Biochemist: Let's start with the surface the binder covers. The target is a STAS domain-containing protein from Enterobacterales, and the site is mostly nonpolar: Leu25, Leu26, Trp29, Leu55, Ala56, Val59 and Tyr88 on helices, Leu90 and Ile93 in loops. Polar groups lie among them, including Arg22, Ser52, His60, Gln63 and Asn89.

Target sequence: MSDQLRWELKAEQLCLIGELERETLLPLWQQRELVMERVESIDVSALERVDSGGLALLVHLRQIAIRHGRKPRFTGINDKLNSLIALYNLQKIISSSD

The binder is a nanobody, numbered sequentially along its chain.

Starting nanobody: QVQLQESGGGLVQPGGSLRLSCAASGTSVSFFFMGWYRQAPGKERELVASIFSDGITNYAESVEGRFTISRDNVKNTLYLQMNSLKPEDTAMYYCRDIVTDSWGQGTQVTVSS

In silico complex, binder last:
Amino acid sequence: MSDQLRWELKAEQLCLIGELERETLLPLWQQRELVMERVESIDVSALERVDSGGLALLVHLRQIAIRHGRKPRFTGINDKLNSLIALYNLQKIISSSD
Amino acid sequence: QVQLQESGGGLVQPGGSLRLSCAASGTSVSFFFMGWYRQAPGKERELVASIFSDGITNYAESVEGRFTISRDNVKNTLYLQMNSLKPEDTAMYYCRDIVTDSWGQGTQVTVSS
């Protein structure tokens, strides 16, 4: 079985853990509004795998934070995730210290 | 499984406009993240524009300000409005469901005087 997606809220940081893929993302998607209510940063350093569906979810989480008047930061972006971001021309939307 | 069918391509003069459509059918979260790609002869497919289900868009620099991606979530149809077309926009244009990595068959756009 694949690892599942888990998440932890530590103050205003959302930490994503495990696999963020089309097969694992649905629980977070369903709770996205509640989870993102007070989040100012998203730590992706503990993600082992991300696919295009997972990347799309990250963009949505960012947009939720923006609607709440924030500009969330992404931390812990590894080389594989950077390559996926570049493949979809999302560098202006998802970057590690933007 | 997602099936995609593009339409609206054709021959147009420089400065002209075309509107591409992509009819999508299937089930699941597949319309979550969609895009238009193009491939000119001898070149790799490149992402032209993308759109998320909540309406967030992104564009390649070469088409920003000239092309507009949009979607109709009720009809599951993706659109690309192409204005101020240039000869360098000549390519086969493909619709893609980025989440499922599903592609349409393509529609040819040719811009020539």
């Amino acid at each position: 079985m694949s690892d599942q997606l888990r998440w932890e809220l530590k103050a205003e940081q959302l930490c994503l853990i495990g696999e963020l893929e089309r097969e694992t993302l649905l629980p977070l998607w369903q709770q996205r509004e509640l989870v993102m209510e007070r989040v100012e940063s998203i730590d992706v350093s503990a993600l082992e795998r991300v696919d295009s569906g997972g990347l799309a979810l990250l963009v949505h989480l960012r947009q939720i934070a923006i609607r709440h008047g924030r500009k969330p930061r992404f931390t812990g972006i590894n080389d594989k995730l950077n390559s996926l971001i570049a493949l979809y021309n999302l560098q202006k939307i998802i970057s590690s210290s933007d | 499984q997602v099936q995609l069918q593009e339409s609206g391509g054709g021959l147009v003069q420089p400065g002209g406009s075309l509107r591409l459509s992509c009819a999508a059918s299937g089930t699941s979260v597949s319309f979550f993240f969609m895009g238009w790609y193009r491939q000119a002869p001898g070149k790799e497919r490149e992402l032209v524009a993308s759109i998320f289900s909540d309406g967030i868009t992104n564009y390649a620099e070469s088409v920003e300000g000239r092309f507009t991606i949009s979607r109709d979530n009720v009809k599951n149809t993706l659109y690309l409005q192409m204005n101020s077309l240039k000869p360098e926009d000549t390519a086969m244009y493909y619709c893609r469901d980025i989440v499922t990595d599903s592609w349409g068959q393509g529609t040819q756009v040719t811009v020539s005087s």

Structural biologist: Structures and binding outcomes here are all computed, not measured, so experiments could disagree. The starting nanobody has no reliably modelled placement on the target, so its own contacts can't be read.

Biochemist: The first design combines F33L in CDR1 with R96Y and T100Y in CDR3. Will the target be bound less tightly after these mutations?

Structural biologist: Yes, less tightly, according to the prediction, so the starting nanobody remains the template. Neither version has a dependable pose, so contacts can't explain the result. Leu33 gives up an aromatic ring while two tyrosines arrive, and the three effects can't be separated.

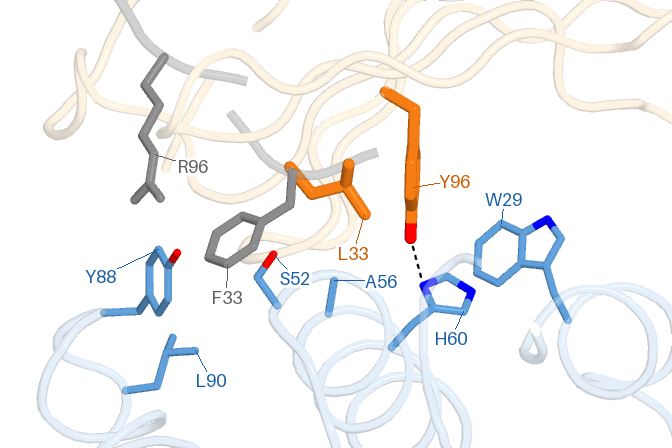
F33L and R96Y in close-up, with target residues Trp29, Ser52, Ala56, His60, Tyr88 and Leu90; old side chains are gray, new ones orange and the target's residues blue. In every panel, a dashed line is a polar contact in that particular model; the text goes by what most predictions agree on, which may be fewer bonds.

Biochemist: Now F33W alone, in CDR1. How does the binder compare with the template?

Structural biologist: It is predicted to bind better, and it becomes the template. Trp33 now has a readable position, against the target's Ser52, Leu55, Ala56, Tyr88 and Leu90. A large aromatic side chain probably suits this largely nonpolar patch, though Phe33 offers no modelled contacts for comparison.

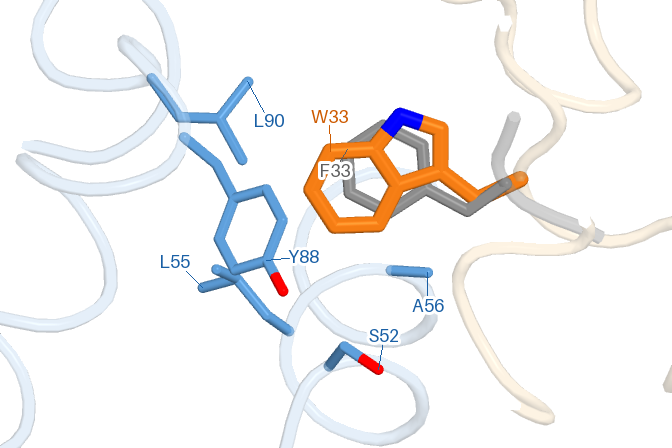
F33W in close-up, with target residues Ser52, Leu55, Ala56, Tyr88 and Leu90.

Biochemist: The next design carries S30D and F31R in CDR1, plus T100Y in CDR3. Is it an improvement over the template?

Structural biologist: Yes, a predicted improvement, and all three mutations are carried forward. Residues 30 and 31 make no lasting contact with the target before or after. At position 100, Thr only grazes the target's Arg22, while Tyr lies against it. The binder's Phe32 also gains contact with Leu25. Tyr100 may contribute through its larger surface, but this design can't assign the credit.

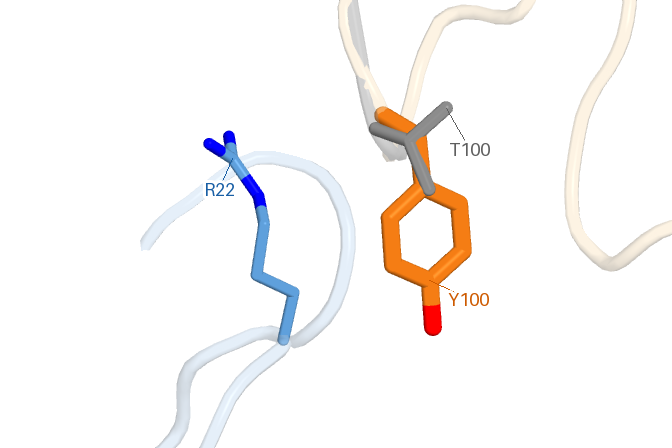
T100Y in close-up, with target residue Arg22.

Biochemist: I56L, in CDR2, swaps one nonpolar side chain for another of the same size. Would one anticipate weaker binding than the template's?

Structural biologist: No, better binding is anticipated from the model, and Leu56 joins the template. The contacts don't explain why. Ile56 and Leu56 both rest on the target's Gln63, and the binder's Glu64 even loses a salt bridge with Lys92.

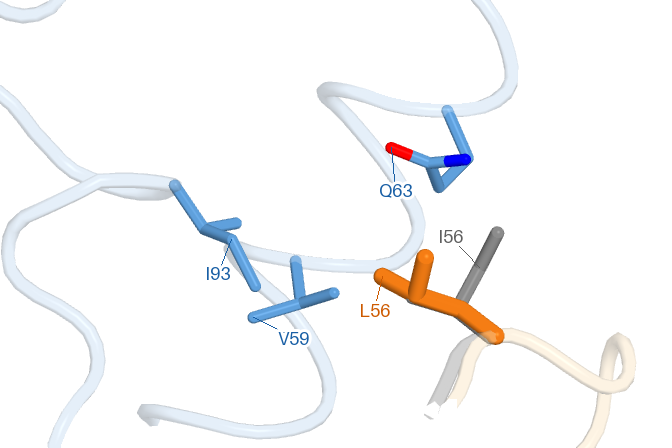
I56L in close-up, with target residues Val59, Gln63 and Ile93.

Biochemist: Also in CDR2, F52I replaces an aromatic ring with a branched aliphatic chain. Is the target bound less tightly?

Structural biologist: Yes, far less tightly by prediction, so Phe52 stays. Phe52 touches the target's Ala56, Val59 and Leu90; Ile52 keeps only Val59. The binder's Asn58 also loses its hydrogen bond to the backbone of Asn89. The smaller side chain probably leaves too much nonpolar surface uncovered.

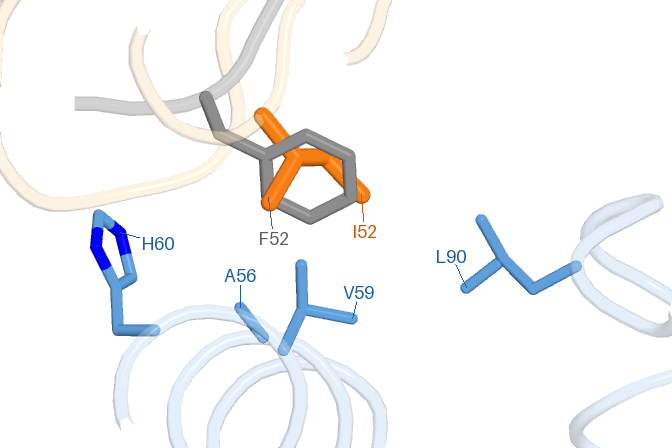
F52I in close-up, with target residues Ala56, Val59, His60 and Leu90.

Biochemist: Y100T puts the original CDR3 residue back into the current template. How does that binder compare?

Structural biologist: It is predicted to bind much worse, and Tyr100 is kept. Thr100 again only skims the target's Arg22, where Tyr100 has solid contact. The binder's Phe32 gains contact with Ala56, without making up the difference. This single change supports a real role for Tyr100, likely through the broad surface it offers Arg22.

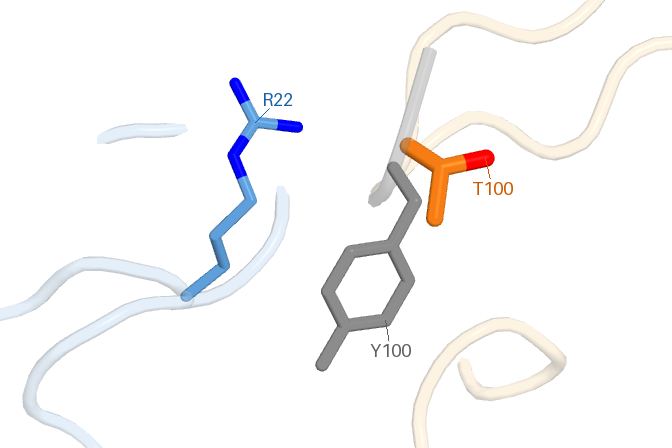
Y100T in close-up, with target residue Arg22.

Biochemist: Another triple: D54N and N58S in CDR2, with I98L in CDR3. Is it an improvement over the template?

Structural biologist: No, it's a step backward in the predictions, and the template is unchanged. Asn54 stays against the target's His60, as Asp54 does. Leu98 keeps Ile98's contact with Tyr88 and the backbone hydrogen bond to Ser52. The visible loss is at position 58: Asn58 hydrogen-bonds to the backbone of Asn89, whereas Ser58 makes only slight contact with Tyr88, Asn89 and Leu90. Ser's shorter side chain may be the problem, but the mutations came together. A regained salt bridge from the binder's Glu64 to Lys92 doesn't rescue the design.

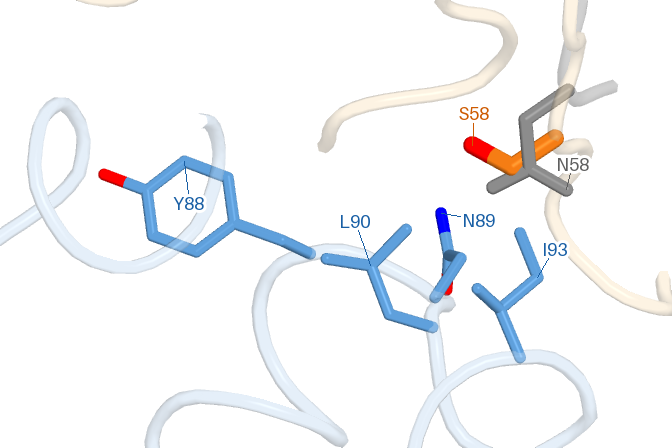
N58S in close-up, with target residues Tyr88, Asn89, Leu90 and Ile93.

Biochemist: W33F returns CDR1 to a smaller aromatic residue. Would one anticipate less good binding than the template's?

Structural biologist: Yes, weaker binding is anticipated computationally, so Trp33 stays. Phe33 still reaches the target's Ala56, Tyr88 and Leu90, but loses Ser52 and Leu55. Aromaticity is preserved, so the shortfall probably reflects size.

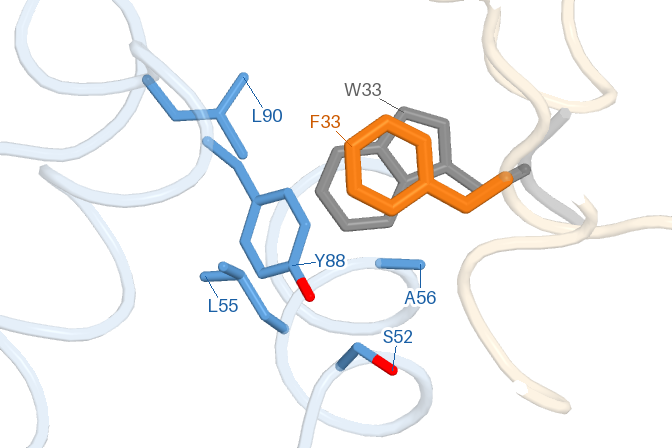
W33F in close-up, with target residues Ser52, Leu55, Ala56, Tyr88 and Leu90.

Biochemist: L56R places a long, positively charged side chain in CDR2. Does the target end up bound less tightly?

Structural biologist: Yes, much less tightly in the model, and Leu56 remains. Arg56 keeps contact with the target's Gln63 and adds Ile93, but it also comes close to Arg62. Repulsion between two positive charges is a likely reason that the extra contact doesn't help.

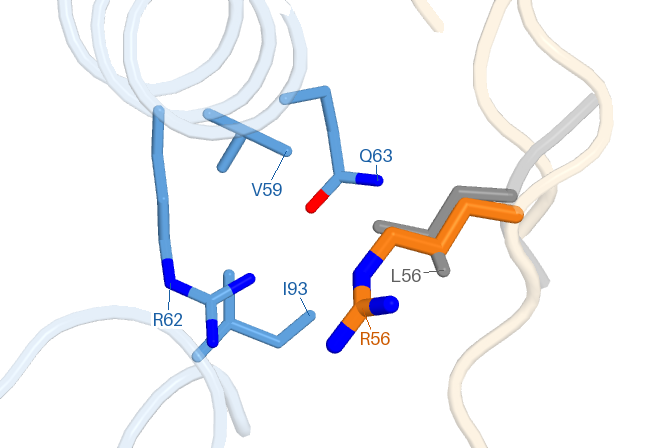
L56R in close-up, with target residues Val59, Arg62, Gln63 and Ile93.

Biochemist: Back in CDR1, W33I keeps a nonpolar side chain but removes the aromatic rings. How does it compare with the template?

Structural biologist: It is predicted to bind far worse, and is not carried forward. Of Trp33's contacts, Ile33 retains only Ala56 on the target. The binder's Tyr100 also loses Arg22. Asn58 gains contact with Leu90, and Glu64 pairs with Lys92, yet neither compensates. Being nonpolar seems insufficient here; the breadth of the aromatic side chain appears to matter.

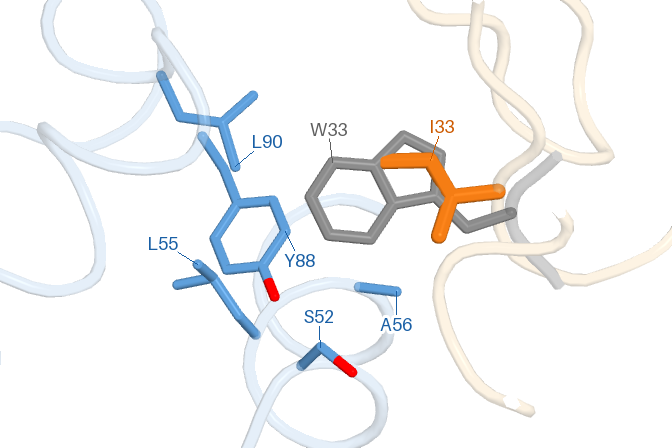
W33I in close-up, with target residues Ser52, Leu55, Ala56, Tyr88 and Leu90.

Biochemist: N58L, in CDR2, exchanges a polar side chain for a nonpolar one near a nonpolar patch. Is that an improvement?

Structural biologist: No, the prediction is a step backward, so Asn58 stays. Leu58 contacts the target's Ile93 but can't replace Asn58's side-chain hydrogen bond to the backbone of Asn89. Losing that polar partner probably costs more than the new nonpolar contact returns.

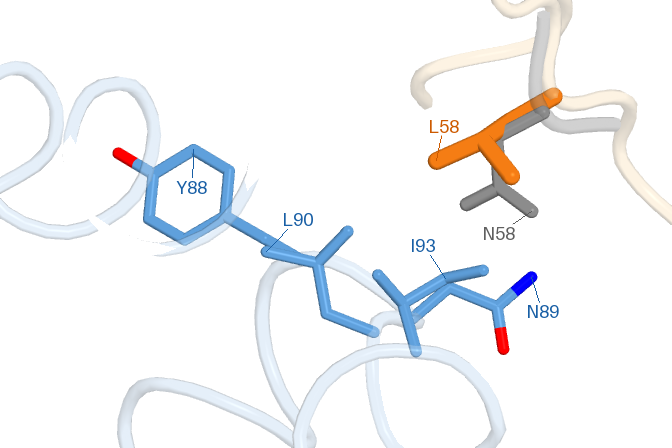
N58L in close-up, with target residues Tyr88, Asn89, Leu90 and Ile93.

Biochemist: F32Y adds a hydroxyl group to a CDR1 ring. Would one anticipate weaker binding than the template's?

Structural biologist: No, the model anticipates better binding, and Tyr32 enters the template. Tyr32 keeps Phe32's contacts with the target's Leu25 and Trp29. Elsewhere, the binder's Phe52 and Ser53 both gain contact with His60, and Ser53's backbone hydrogen-bonds to it. Those gains may help, but Tyr32's own contacts don't show how the hydroxyl would produce them.

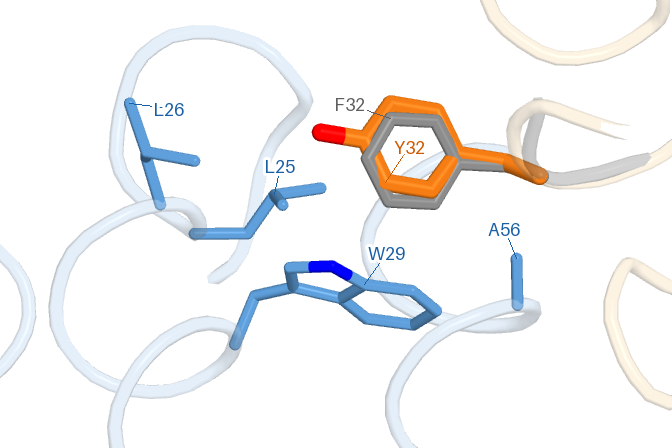
F32Y in close-up, with target residues Leu25, Leu26, Trp29 and Ala56.

Biochemist: W33A cuts the CDR1 side chain down to a methyl group. Is the target bound less tightly?

Structural biologist: Yes, far less tightly by prediction, and Trp33 is retained. With Ala33 the model no longer gives a trustworthy placement, so no replacement contacts can be named. Removing most of a large nonpolar side chain plausibly takes away a main anchor.

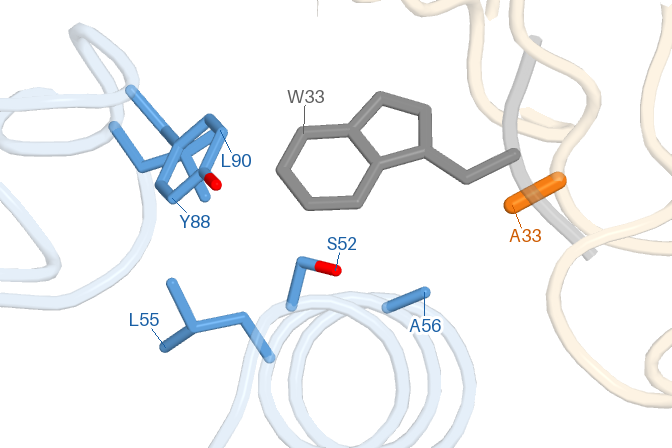
W33A in close-up, with target residues Ser52, Leu55, Ala56, Tyr88 and Leu90.

Biochemist: D54Y replaces a small acidic residue in CDR2 with a large aromatic one. How does this binder compare?

Structural biologist: Its predicted binding is much worse, so Asp54 stays. Tyr54 keeps the target's His60 and Gln63, adds Ile64 and hydrogen-bonds to Arg32. Around it, though, the binder's Tyr32 trades Leu25 for Ala56, Ser53 loses its packing against His60, and Leu56 gains Ile93. The bulk may disturb its neighbors, but the contacts alone don't account for so large a drop.

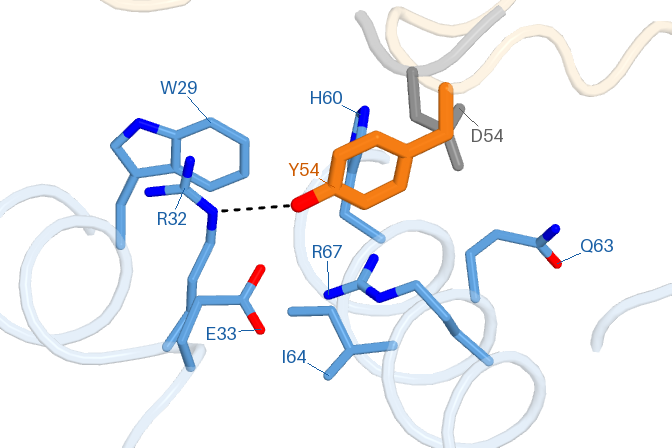
D54Y in close-up, with target residues Trp29, Arg32, Glu33, His60, Gln63, Ile64 and Arg67.

Biochemist: Three mutations together again: W33K in CDR1, with R96I and I98F in CDR3. Is this an improvement over the template?

Structural biologist: No, it's a large step backward in the predictions, and none is adopted. The pose becomes unreliable. In the template, Trp33 covers its nonpolar patch, Ile98 touches the target's Tyr88 and hydrogen-bonds through its backbone to Ser52, and Arg96 just brushes Tyr88. A charged Lys33 is probably a poor substitute for Trp there, but the shares of the three mutations can't be separated.

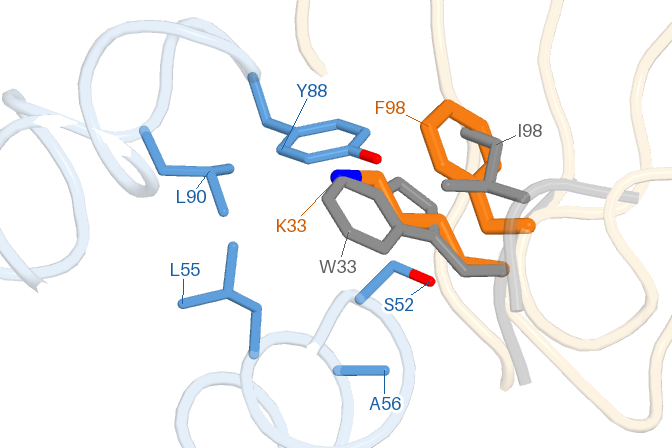
W33K and I98F in close-up, laid onto the earlier design's pose, with target residues Ser52, Leu55, Ala56, Tyr88 and Leu90.

Biochemist: L56D tries a negative charge in CDR2. Would one anticipate less good binding than the template's?

Structural biologist: Yes, weaker binding is anticipated from the model, and Leu56 stays. Asp56 still touches the target's Gln63 and adds a hydrogen bond to it, while the binder's Asp54 loses its own contact with Gln63. The new bond may not repay the cost of putting a charge where a nonpolar side chain sat.

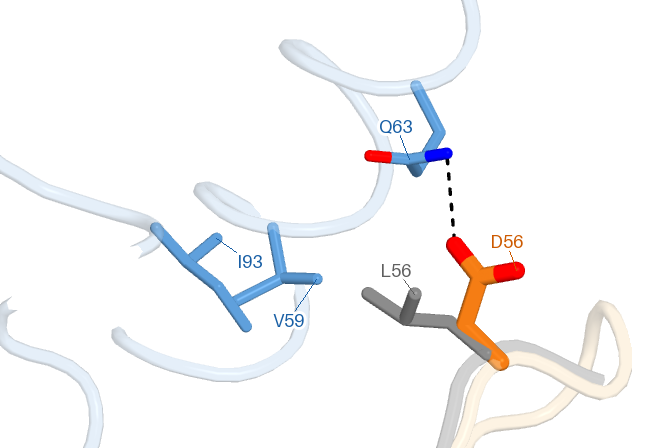
L56D in close-up, with target residues Val59, Gln63 and Ile93.

Biochemist: F52L gives CDR2 a flexible aliphatic side chain in place of the ring. Is the target bound less tightly?

Structural biologist: Yes, far less tightly, the model predicts, so Phe52 is kept. Leu52 holds on to the target's Ala56, Val59 and His60 but loses Leu90. The binder's Ser53 hydrogen-bonds to His60 yet no longer packs against it, and Asp54 loses Gln63. As with Ile52, an aliphatic side chain seems unable to replace the aromatic ring's coverage.

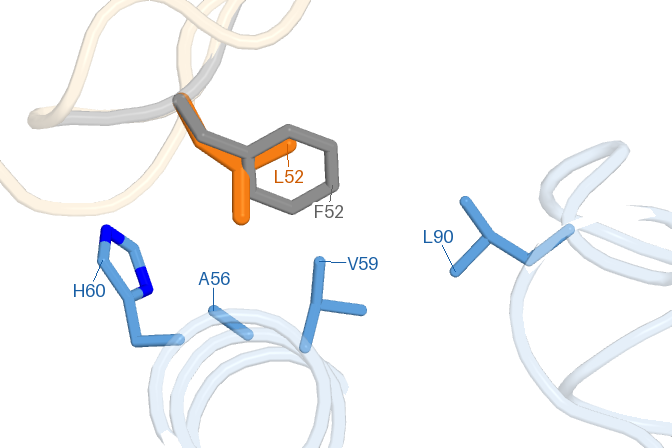
F52L in close-up, with target residues Ala56, Val59, His60 and Leu90.

Biochemist: Which design is the overall best, then?

Structural biologist: The template that includes F32Y, carrying S30D, F31R, F32Y, F33W, I56L and T100Y. It is predicted to bind far better than the starting nanobody, with a confidently modelled interface.

Final nanobody: QVQLQESGGGLVQPGGSLRLSCAASGTSVDRYWMGWYRQAPGKERELVASIFSDGLTNYAESVEGRFTISRDNVKNTLYLQMNSLKPEDTAMYYCRDIVYDSWGQGTQVTVSS

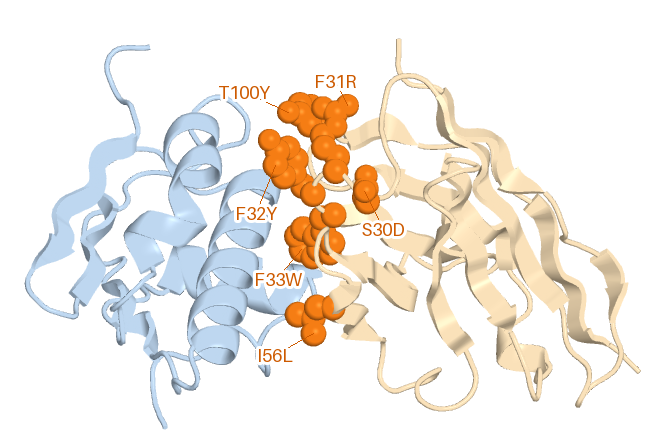
The whole final complex, with the target pale blue, the binder pale orange and the side chains that differ from the start shown as orange spheres.

Biochemist: What does this target want from a binder?

Structural biologist: The predictions favor broad aromatic side chains over the nonpolar surface. Position 33 wants Trp: Phe falls short, and Ile and Ala fall much further. Position 52 wants Phe, not Ile or Leu. Tyr suits position 100, against the target's Arg22, and is favored over Phe at 32, for less obvious reasons.

Polar needs are local. Keep Asn58 for its bond to the backbone of Asn89; Leu loses it, and Ser appears to as well, though it was tried only in company. Keep Asp54 rather than bulky Tyr; Asn54 was never tested alone. At position 56, use Leu: Ile is less favored, Asp is worse, and Arg, near the target's Arg62, is far worse.

Ile98 also looks useful, touching Tyr88 and bonding through its backbone to Ser52, but its replacements came only in combinations. The separate effects of Asp30 and Arg31 remain unknown. Above all, avoid shrinking the aromatic anchors at 33 and 52, and don't assume that an added contact or hydrogen bond will offset what a mutation removes.